# Designing a minibinder for a Nitrospira nuclear transport factor 2 family protein

A surface made of β-strands poses a chemical problem: aromatic and aliphatic side chains lie close to threonines, histidines and charged groups. A binder must cover the greasy parts without depriving the polar ones of partners. Here the surface belongs to a nuclear transport factor 2 family protein from an unclassified Nitrospira, and the binder has 67 residues.

Target sequence, possibly one domain of the protein: MNAALMDAKQLASRYMHIVFENGDLDELYQIFHPALQFEGPLFKFASAEEYIEALKNSPPEHFGYEMIYAFEHDTTTCLIYRFTKPGVTTTMAQTFEVHHNRITHIHLIFDSSALQT

Starting binder: MLERLKGARVIYAATREEFQEAFEEAAETGPVQVVARPEGEDYDLYPRFSKDEDGRLRVELRRERRR

Predicted complex (target, then binder):
Amino acid sequence: MNAALMDAKQLASRYMHIVFENGDLDELYQIFHPALQFEGPLFKFASAEEYIEALKNSPPEHFGYEMIYAFEHDTTTCLIYRFTKPGVTTTMAQTFEVHHNRITHIHLIFDSSALQT
Amino acid sequence: MLERLKGARVIYAATREEFQEAFEEAAETGPVQVVARPEGEDYDLYPRFSKDEDGRLRVELRRERRR
């Protein structure tokens, strides 16, 4: 069917597998548009390379998540999940916008005070 | 909450399908404030869906612990 084309939900799911499940971070180049825009409460990135290098410099070790809700509309997927790491549990929302089979925009939303230990 | 004073429609979502409908409504008509009680959690969840000036869906997220 569209195994060569992935919709926003499928691309967001692959992103979660790579980032949270010990995937190869270089595989993110296959799902990100080169001009990816990432926005979160602590950081913003204006390219895939910038975001991927930041992930490599601070790898997601011992990160976990449990999905609470997943929504899709047209080119957008929104995930709401419980994020965990040692000593931290918080609820995150993350939106993914997809154009031409690549993620072009990511917004990550959470209360950053929950990460202060 | 200030969602009604900001013109957002309030939807109480008990199911994933109702939550999905709120997301679709925000994409088509205007901002939606959701009130949800996720199963197995000890908090209420208040996502707000809206569009930015580029037409992209945005989420604001707040939660409150139940007593």

All structures and outcomes here are model predictions, untested by experiment. Each candidate makes one change to the binder and is compared with the best design so far.

## Candidate 1: P47V

Q: What happens when Pro47, in the binder's third strand, becomes valine?

A: The change is predicted to be helpful and is carried forward. Pro47 rests against target Ile80, which valine only grazes, and binder Val59 loses target Ala93. These contacts do not explain the gain; valine may simply suit a strand better.

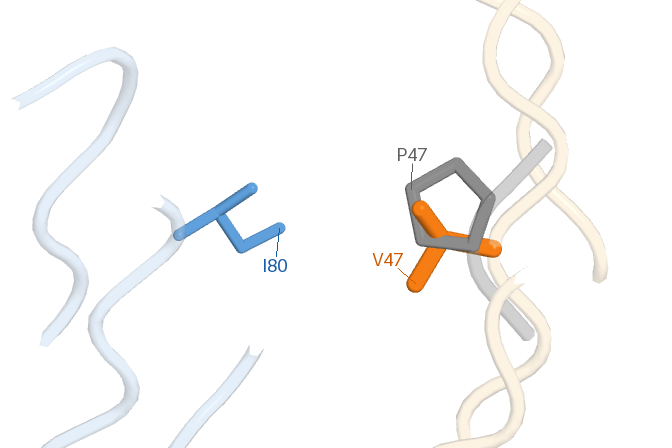
P47V beside target Ile80, with the old side chain gray, the new one orange and target residues blue. The close-ups each come from a single predicted structure, whose polar contacts are dashed; only those that persist from model to model count as bonds in the text.

## Candidate 2: V59F

Q: How does phenylalanine fare in place of Val59, in the fourth strand?

A: Predicted affinity falls sharply. Val59 lies against target Thr95, but with phenylalanine the binder cannot be placed reliably. The ring is probably too bulky here.

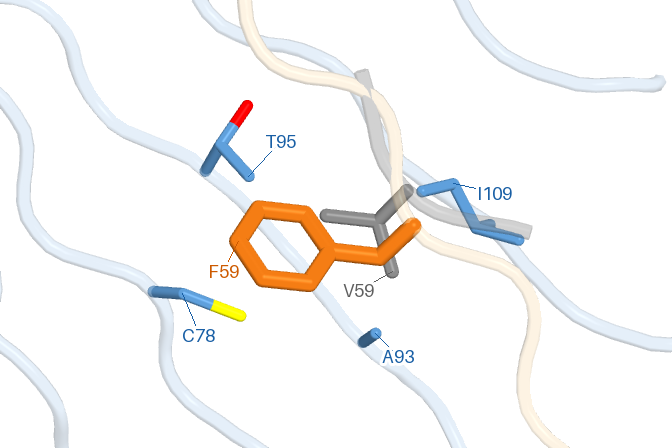
V59F with target Cys78, Ala93, Thr95 and Ile109.

## Candidate 3: L57A

Q: What does shortening Leu57, on the same strand, do?

A: It is expected to hurt. Leucine presses against target Thr76, whereas alanine only brushes Thr76 and Thr95, suggesting that the longer side chain fills useful space.

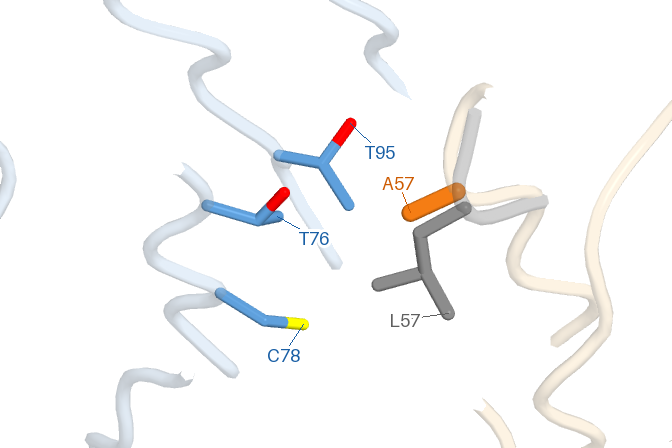
L57A with target Thr76, Cys78 and Thr95.

## Candidate 4: V59E

Q: And if Val59 becomes glutamate?

A: This candidate comes out behind in the prediction. Where valine touches target Thr95, glutamate hydrogen-bonds to Thr95 and His107 and meets Ala93 and Ile109. Those bonds may not repay the cost of partly burying a charge.

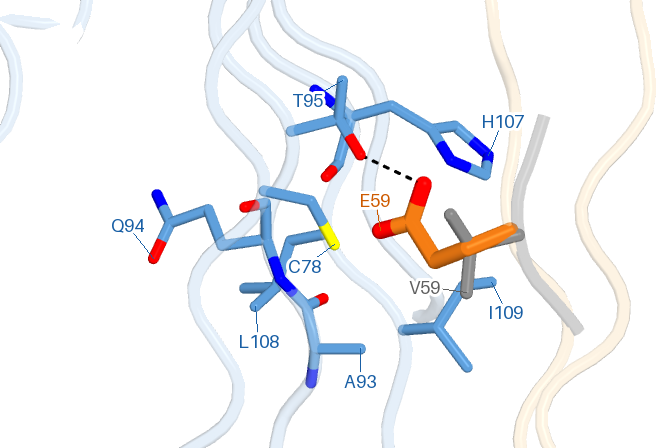
V59E among target Ala93, Thr95, His107 and Ile109.

## Candidate 5: P38Y

Q: What follows from replacing Pro38, in a binder loop, with tyrosine?

A: The change is predicted to be harmful. Proline touches target Ile68 and Tyr69; tyrosine keeps only Ile68. Binder Glu28 and Arg58 lose close contact with target His73 and His107, respectively, and binder Arg63 loses its hydrogen bond to target Thr91. The binder may be sitting differently.

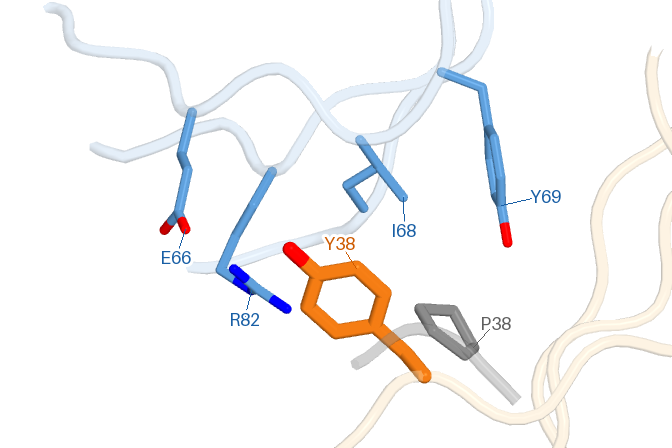
P38Y near target Ile68, Tyr69 and Arg82.

## Candidate 6: L61R

Q: How does arginine do at position 61, in the fourth strand?

A: It comes out far behind in the prediction. Leu61 nestles against target Thr91 and Met92, while the arginine version has no dependable modelled position. A long, charged side chain probably fits this spot poorly.

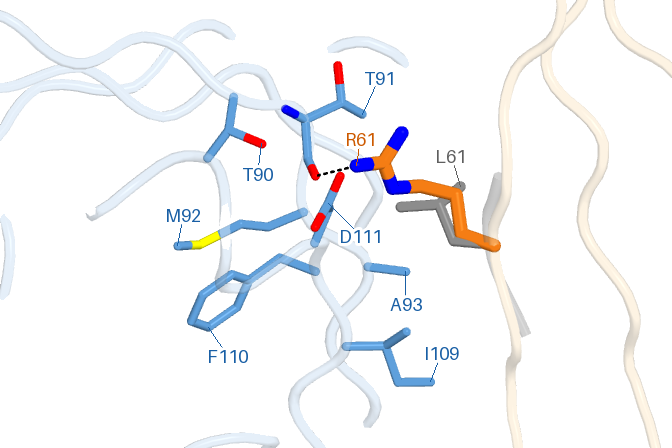
L61R with target Thr91, Met92, Ala93 and Ile109.

## Candidate 7: P38W

Q: What about tryptophan for Pro38?

A: Predicted affinity falls. Like tyrosine, tryptophan keeps target Ile68 and gives up Tyr69. Binder Leu45 gains target Thr91, but hydrogen bonds from binder Glu28 to target His73 and binder Arg63 to Thr91 disappear. Compact, rigid proline seems to seat this loop better than either aromatic residue.

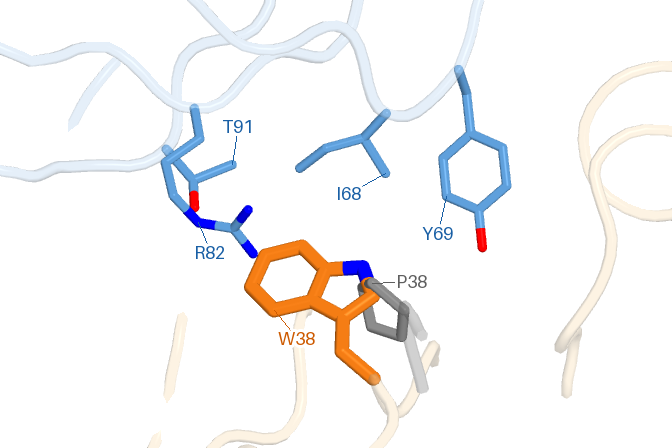
P38W near target Ile68, Tyr69, Arg82 and Thr91.

## Candidate 8: L61E

Q: What happens with a negative charge in place of Leu61?

A: Glutamate is expected to hurt. It trades leucine's contacts with target Thr91 and Met92 for Ala93. Binder Val59 gains target Cys78, but binder Arg16 loses target Ile68 and Tyr69, and binder Glu28 loses target His73. With both charges behind, the site appears to prefer a nonpolar side chain.

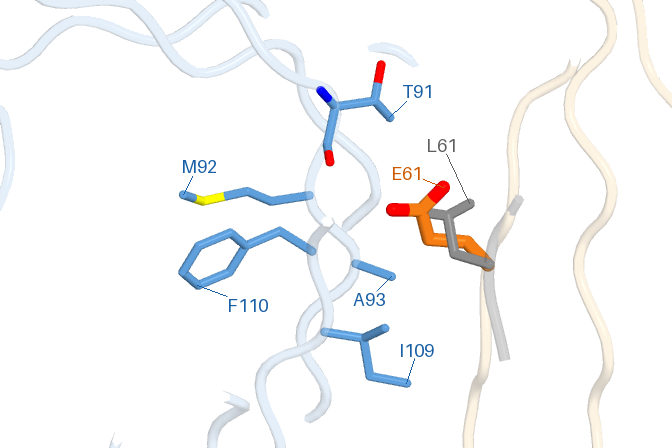
L61E with target Thr91, Met92 and Ala93.

## Candidate 9: R63Y

Q: How does tyrosine compare with Arg63, farther along the fourth strand?

A: Tyrosine comes out behind in the prediction. Arginine touches and hydrogen-bonds to target Thr91. Tyrosine still touches Thr91 and reaches Ala114 and Leu115, but bonds to Thr90 instead. The wider coverage may not replace the original bond or charge.

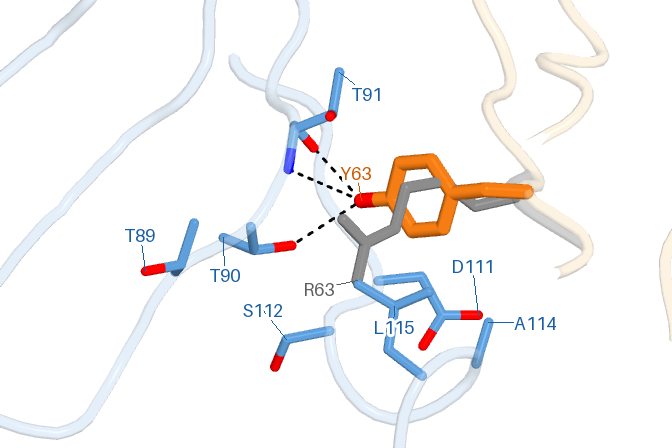
R63Y with target Thr90, Thr91, Ala114 and Leu115.

## Candidate 10: A27V

Q: What does valine do in place of Ala27, in the binder's first helix?

A: Predicted affinity rises substantially, and this change joins P47V in the best design so far. Alanine touches target His73; valine reaches Thr76 too. Binder Leu45 also gains target Tyr69 and Ile80. The extra methyl groups plausibly fill a gap and help the binder settle.

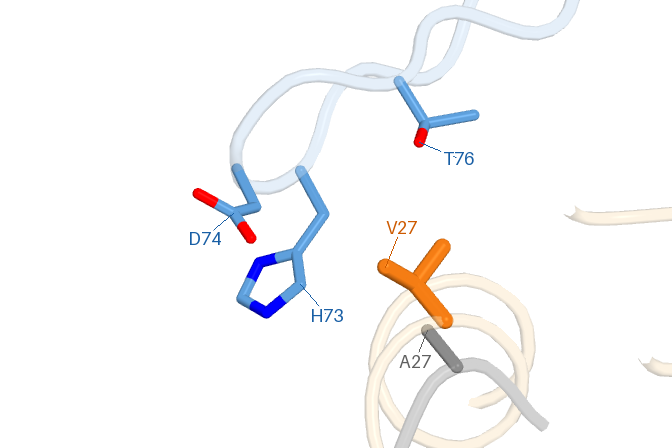
A27V beside target His73, Asp74 and Thr76.

## Candidate 11: E24A

Q: What if Glu24, on the same helix, becomes alanine?

A: The change is predicted to be harmless, with no clear gain, and is not kept. Both residues touch target His73, so the carboxylate seems dispensable. Binder Leu57 loses target Thr76 without evident cost.

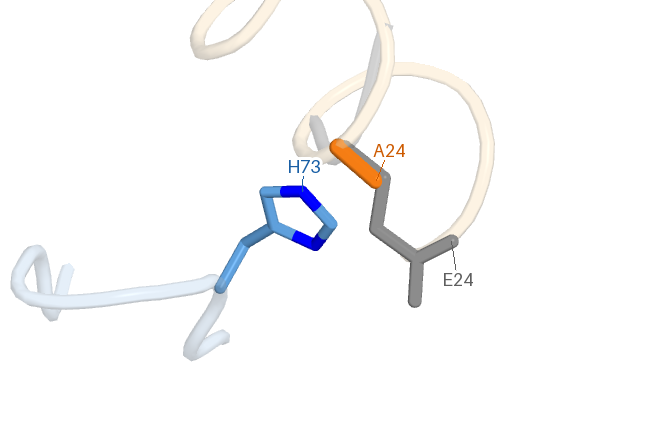
E24A beside target His73.

## Candidate 12: R16N

Q: How does asparagine fare in place of Arg16, earlier in that helix?

A: It is expected to hurt. Both side chains touch target Tyr69, but the hydrogen bond to the target backbone moves from Ile68 to Ala70. Binder Ala36 and Val47 gain target Tyr69 and Ile80, respectively, while binder Leu57 loses target Thr76. Arginine's reach or charge may matter.

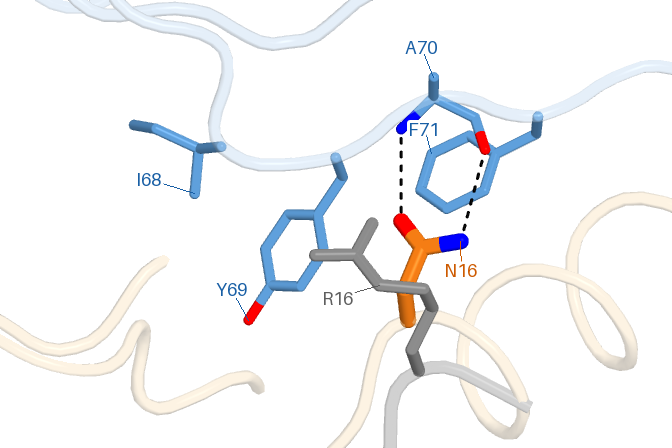
R16N with target Ile68, Tyr69 and Ala70.

## Candidate 13: F19Y

Q: What does adding a hydroxyl to the helix's Phe19 do?

A: It is predicted to be very harmful. Phenylalanine contacts target Tyr69, Phe71 and Ile80. Tyrosine keeps the aromatic neighbours and hydrogen-bonds to Tyr69, but loses Ile80. A polar tip probably sits badly in this hydrophobic cluster.

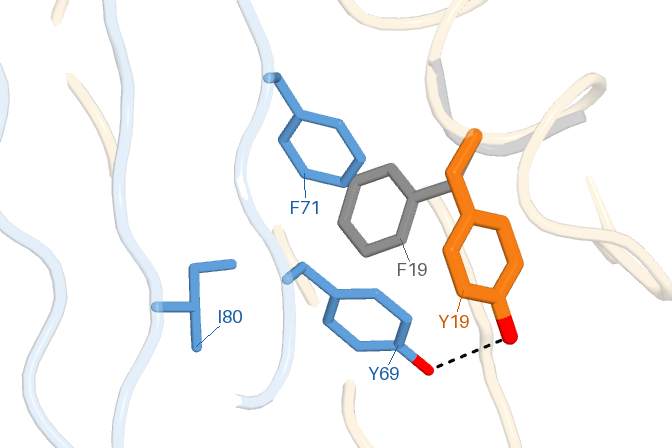
F19Y among target Tyr69, Phe71 and Ile80.

## Candidate 14: L61K

Q: What is the effect of lysine at position 61?

A: Predicted affinity falls steeply. Lysine leaves leucine's partners, target Thr91 and Met92, for Ile109, and binder Arg58 loses its hydrogen bond to target His107. Charge again seems unwelcome, with both positive residues costlier than glutamate.

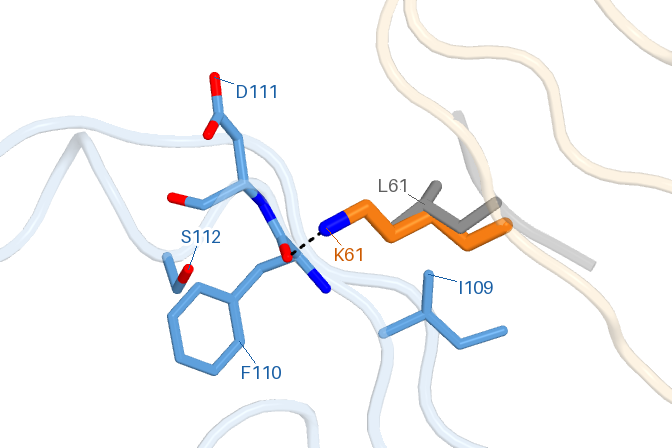
L61K near target Ile109, Phe110 and Asp111, with the old binder laid onto the new pose.

## Candidate 15: V32I

Q: What happens when Val32, in the second strand, becomes isoleucine?

A: The prediction is essentially unchanged, and valine stays. Neither residue makes lasting contact with the target, which probably explains the indifference.

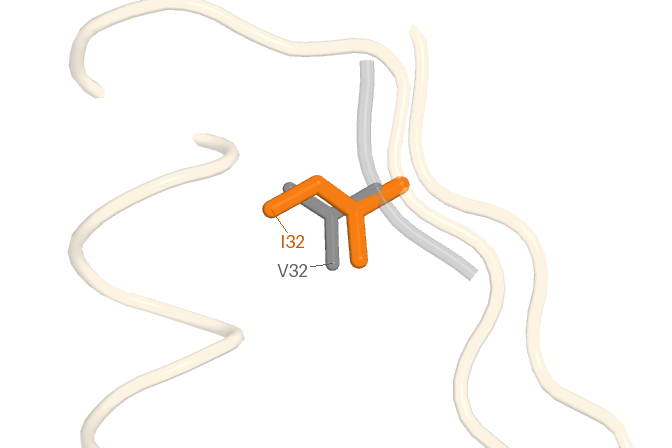
V32I, with no target residue close enough to draw.

## Candidate 16: R9K

Q: How does lysine compare with Arg9, in the first strand?

A: The two come out level in the prediction, so arginine remains. The swap preserves the charge, and neither residue consistently touches the target. Binder Leu61 loses target Met92 with no apparent penalty.

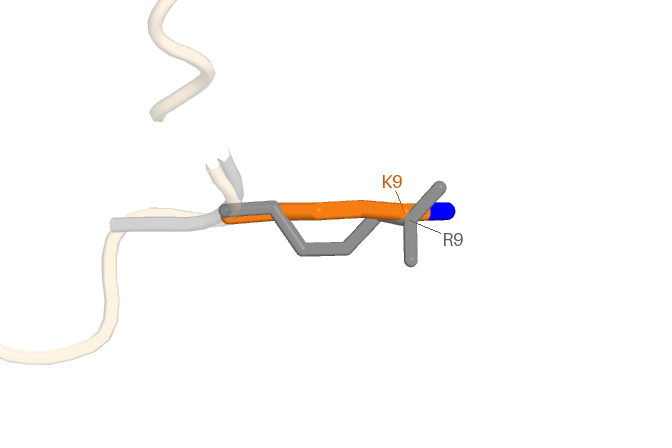
R9K, with no target residue near enough to show.

## Candidate 17: F23M

Q: What does methionine do in place of Phe23, in the first helix?

A: The change is predicted to be harmful. Phenylalanine spreads across target Phe71, Glu72, His73, Thr76, Thr77 and Cys78; methionine retains only Phe71. Binder Val47 replaces Leu45 against target Ile80, and binder Glu28 loses close contact with target His73. A flexible chain apparently cannot match the ring's broad face.

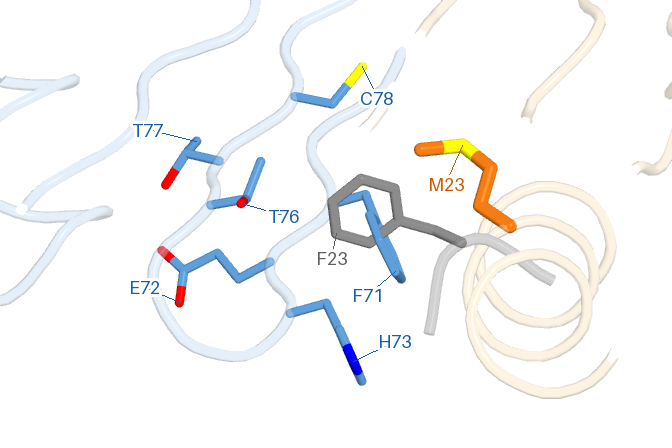
F23M with target Phe71, His73, Thr76 and Cys78.

## Candidate 18: F23Y

Q: And if Phe23 becomes tyrosine?

A: Predicted affinity falls. Tyrosine keeps target Phe71, Glu72, His73 and Cys78, but loses Thr77 and hydrogen-bonds to Thr76 instead of lying against it. Binder Leu57 also loses Thr76. The site seems to favor a ring without a polar tip.

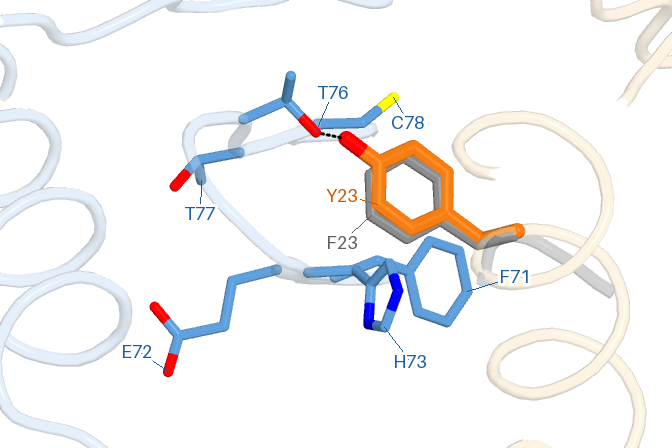
F23Y with target Phe71, His73, Thr76 and Cys78.

## Candidate 19: F49W

Q: How does tryptophan fare in place of Phe49, in the third strand?

A: It comes out far behind in the prediction. Phenylalanine skims target Cys78, and tryptophan skims Phe71. Elsewhere, binder Ala36, Val47 and Lys51 gain target Tyr69, Ile80 and His73, respectively. However, binder Phe19 loses target Ile80, and binder Phe23 loses target Thr76 and Cys78. The larger ring probably dislodges these neighbours.

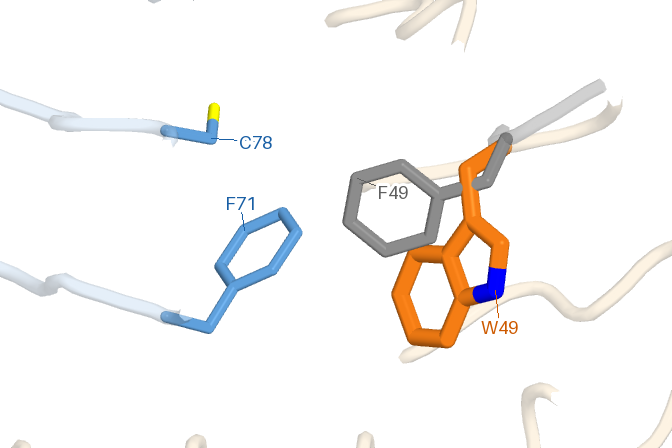
F49W near target Phe71 and Cys78.

## The resulting design

The best design overall carries A27V/P47V. It comes out far ahead of the start in the prediction, with a confidently modelled interface.

Final binder: MLERLKGARVIYAATREEFQEAFEEAVETGPVQVVARPEGEDYDLYVRFSKDEDGRLRVELRRERRR

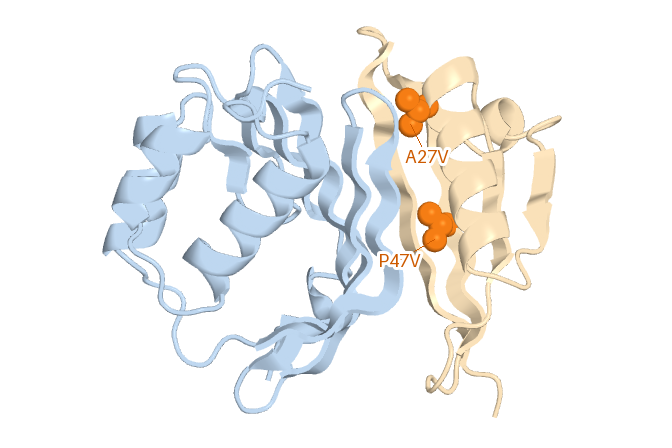
The whole final complex, with the target pale blue, the binder pale orange and the changed side chains as orange spheres.

## What this target wants from a binder

The predictions favor nonpolar side chains of well-matched size. On the binder's helix, Phe19 covers target Tyr69, Phe71 and Ile80, Phe23 spans the patch from target Phe71 to Cys78, and Val27 meets target His73 and Thr76. In the binder's strands, they favor leucine at 57 and 61, valine at 47 and 59, and phenylalanine at 49, with proline at loop position 38.

Polar contacts accompany this core. Binder Arg16 bonds to the backbone of target Ile68, and binder Arg63 to target Thr91; the replacement tried for each is predicted to hurt. Binder Glu41 and Arg58 form modelled salt bridges with target Arg82 and Glu39, respectively, though neither is varied here.

On the binder, the predictions argue against charge at 59 or 61, hydroxyls on the rings at 19 or 23, methionine at 23, alanine at 57, and bulkier aromatic residues at 38, 49 or 59. Positions 9, 24 and 32 tolerate the changes tried. A new hydrogen bond alone is a poor guide here, since several candidates form one and still come out behind in the prediction.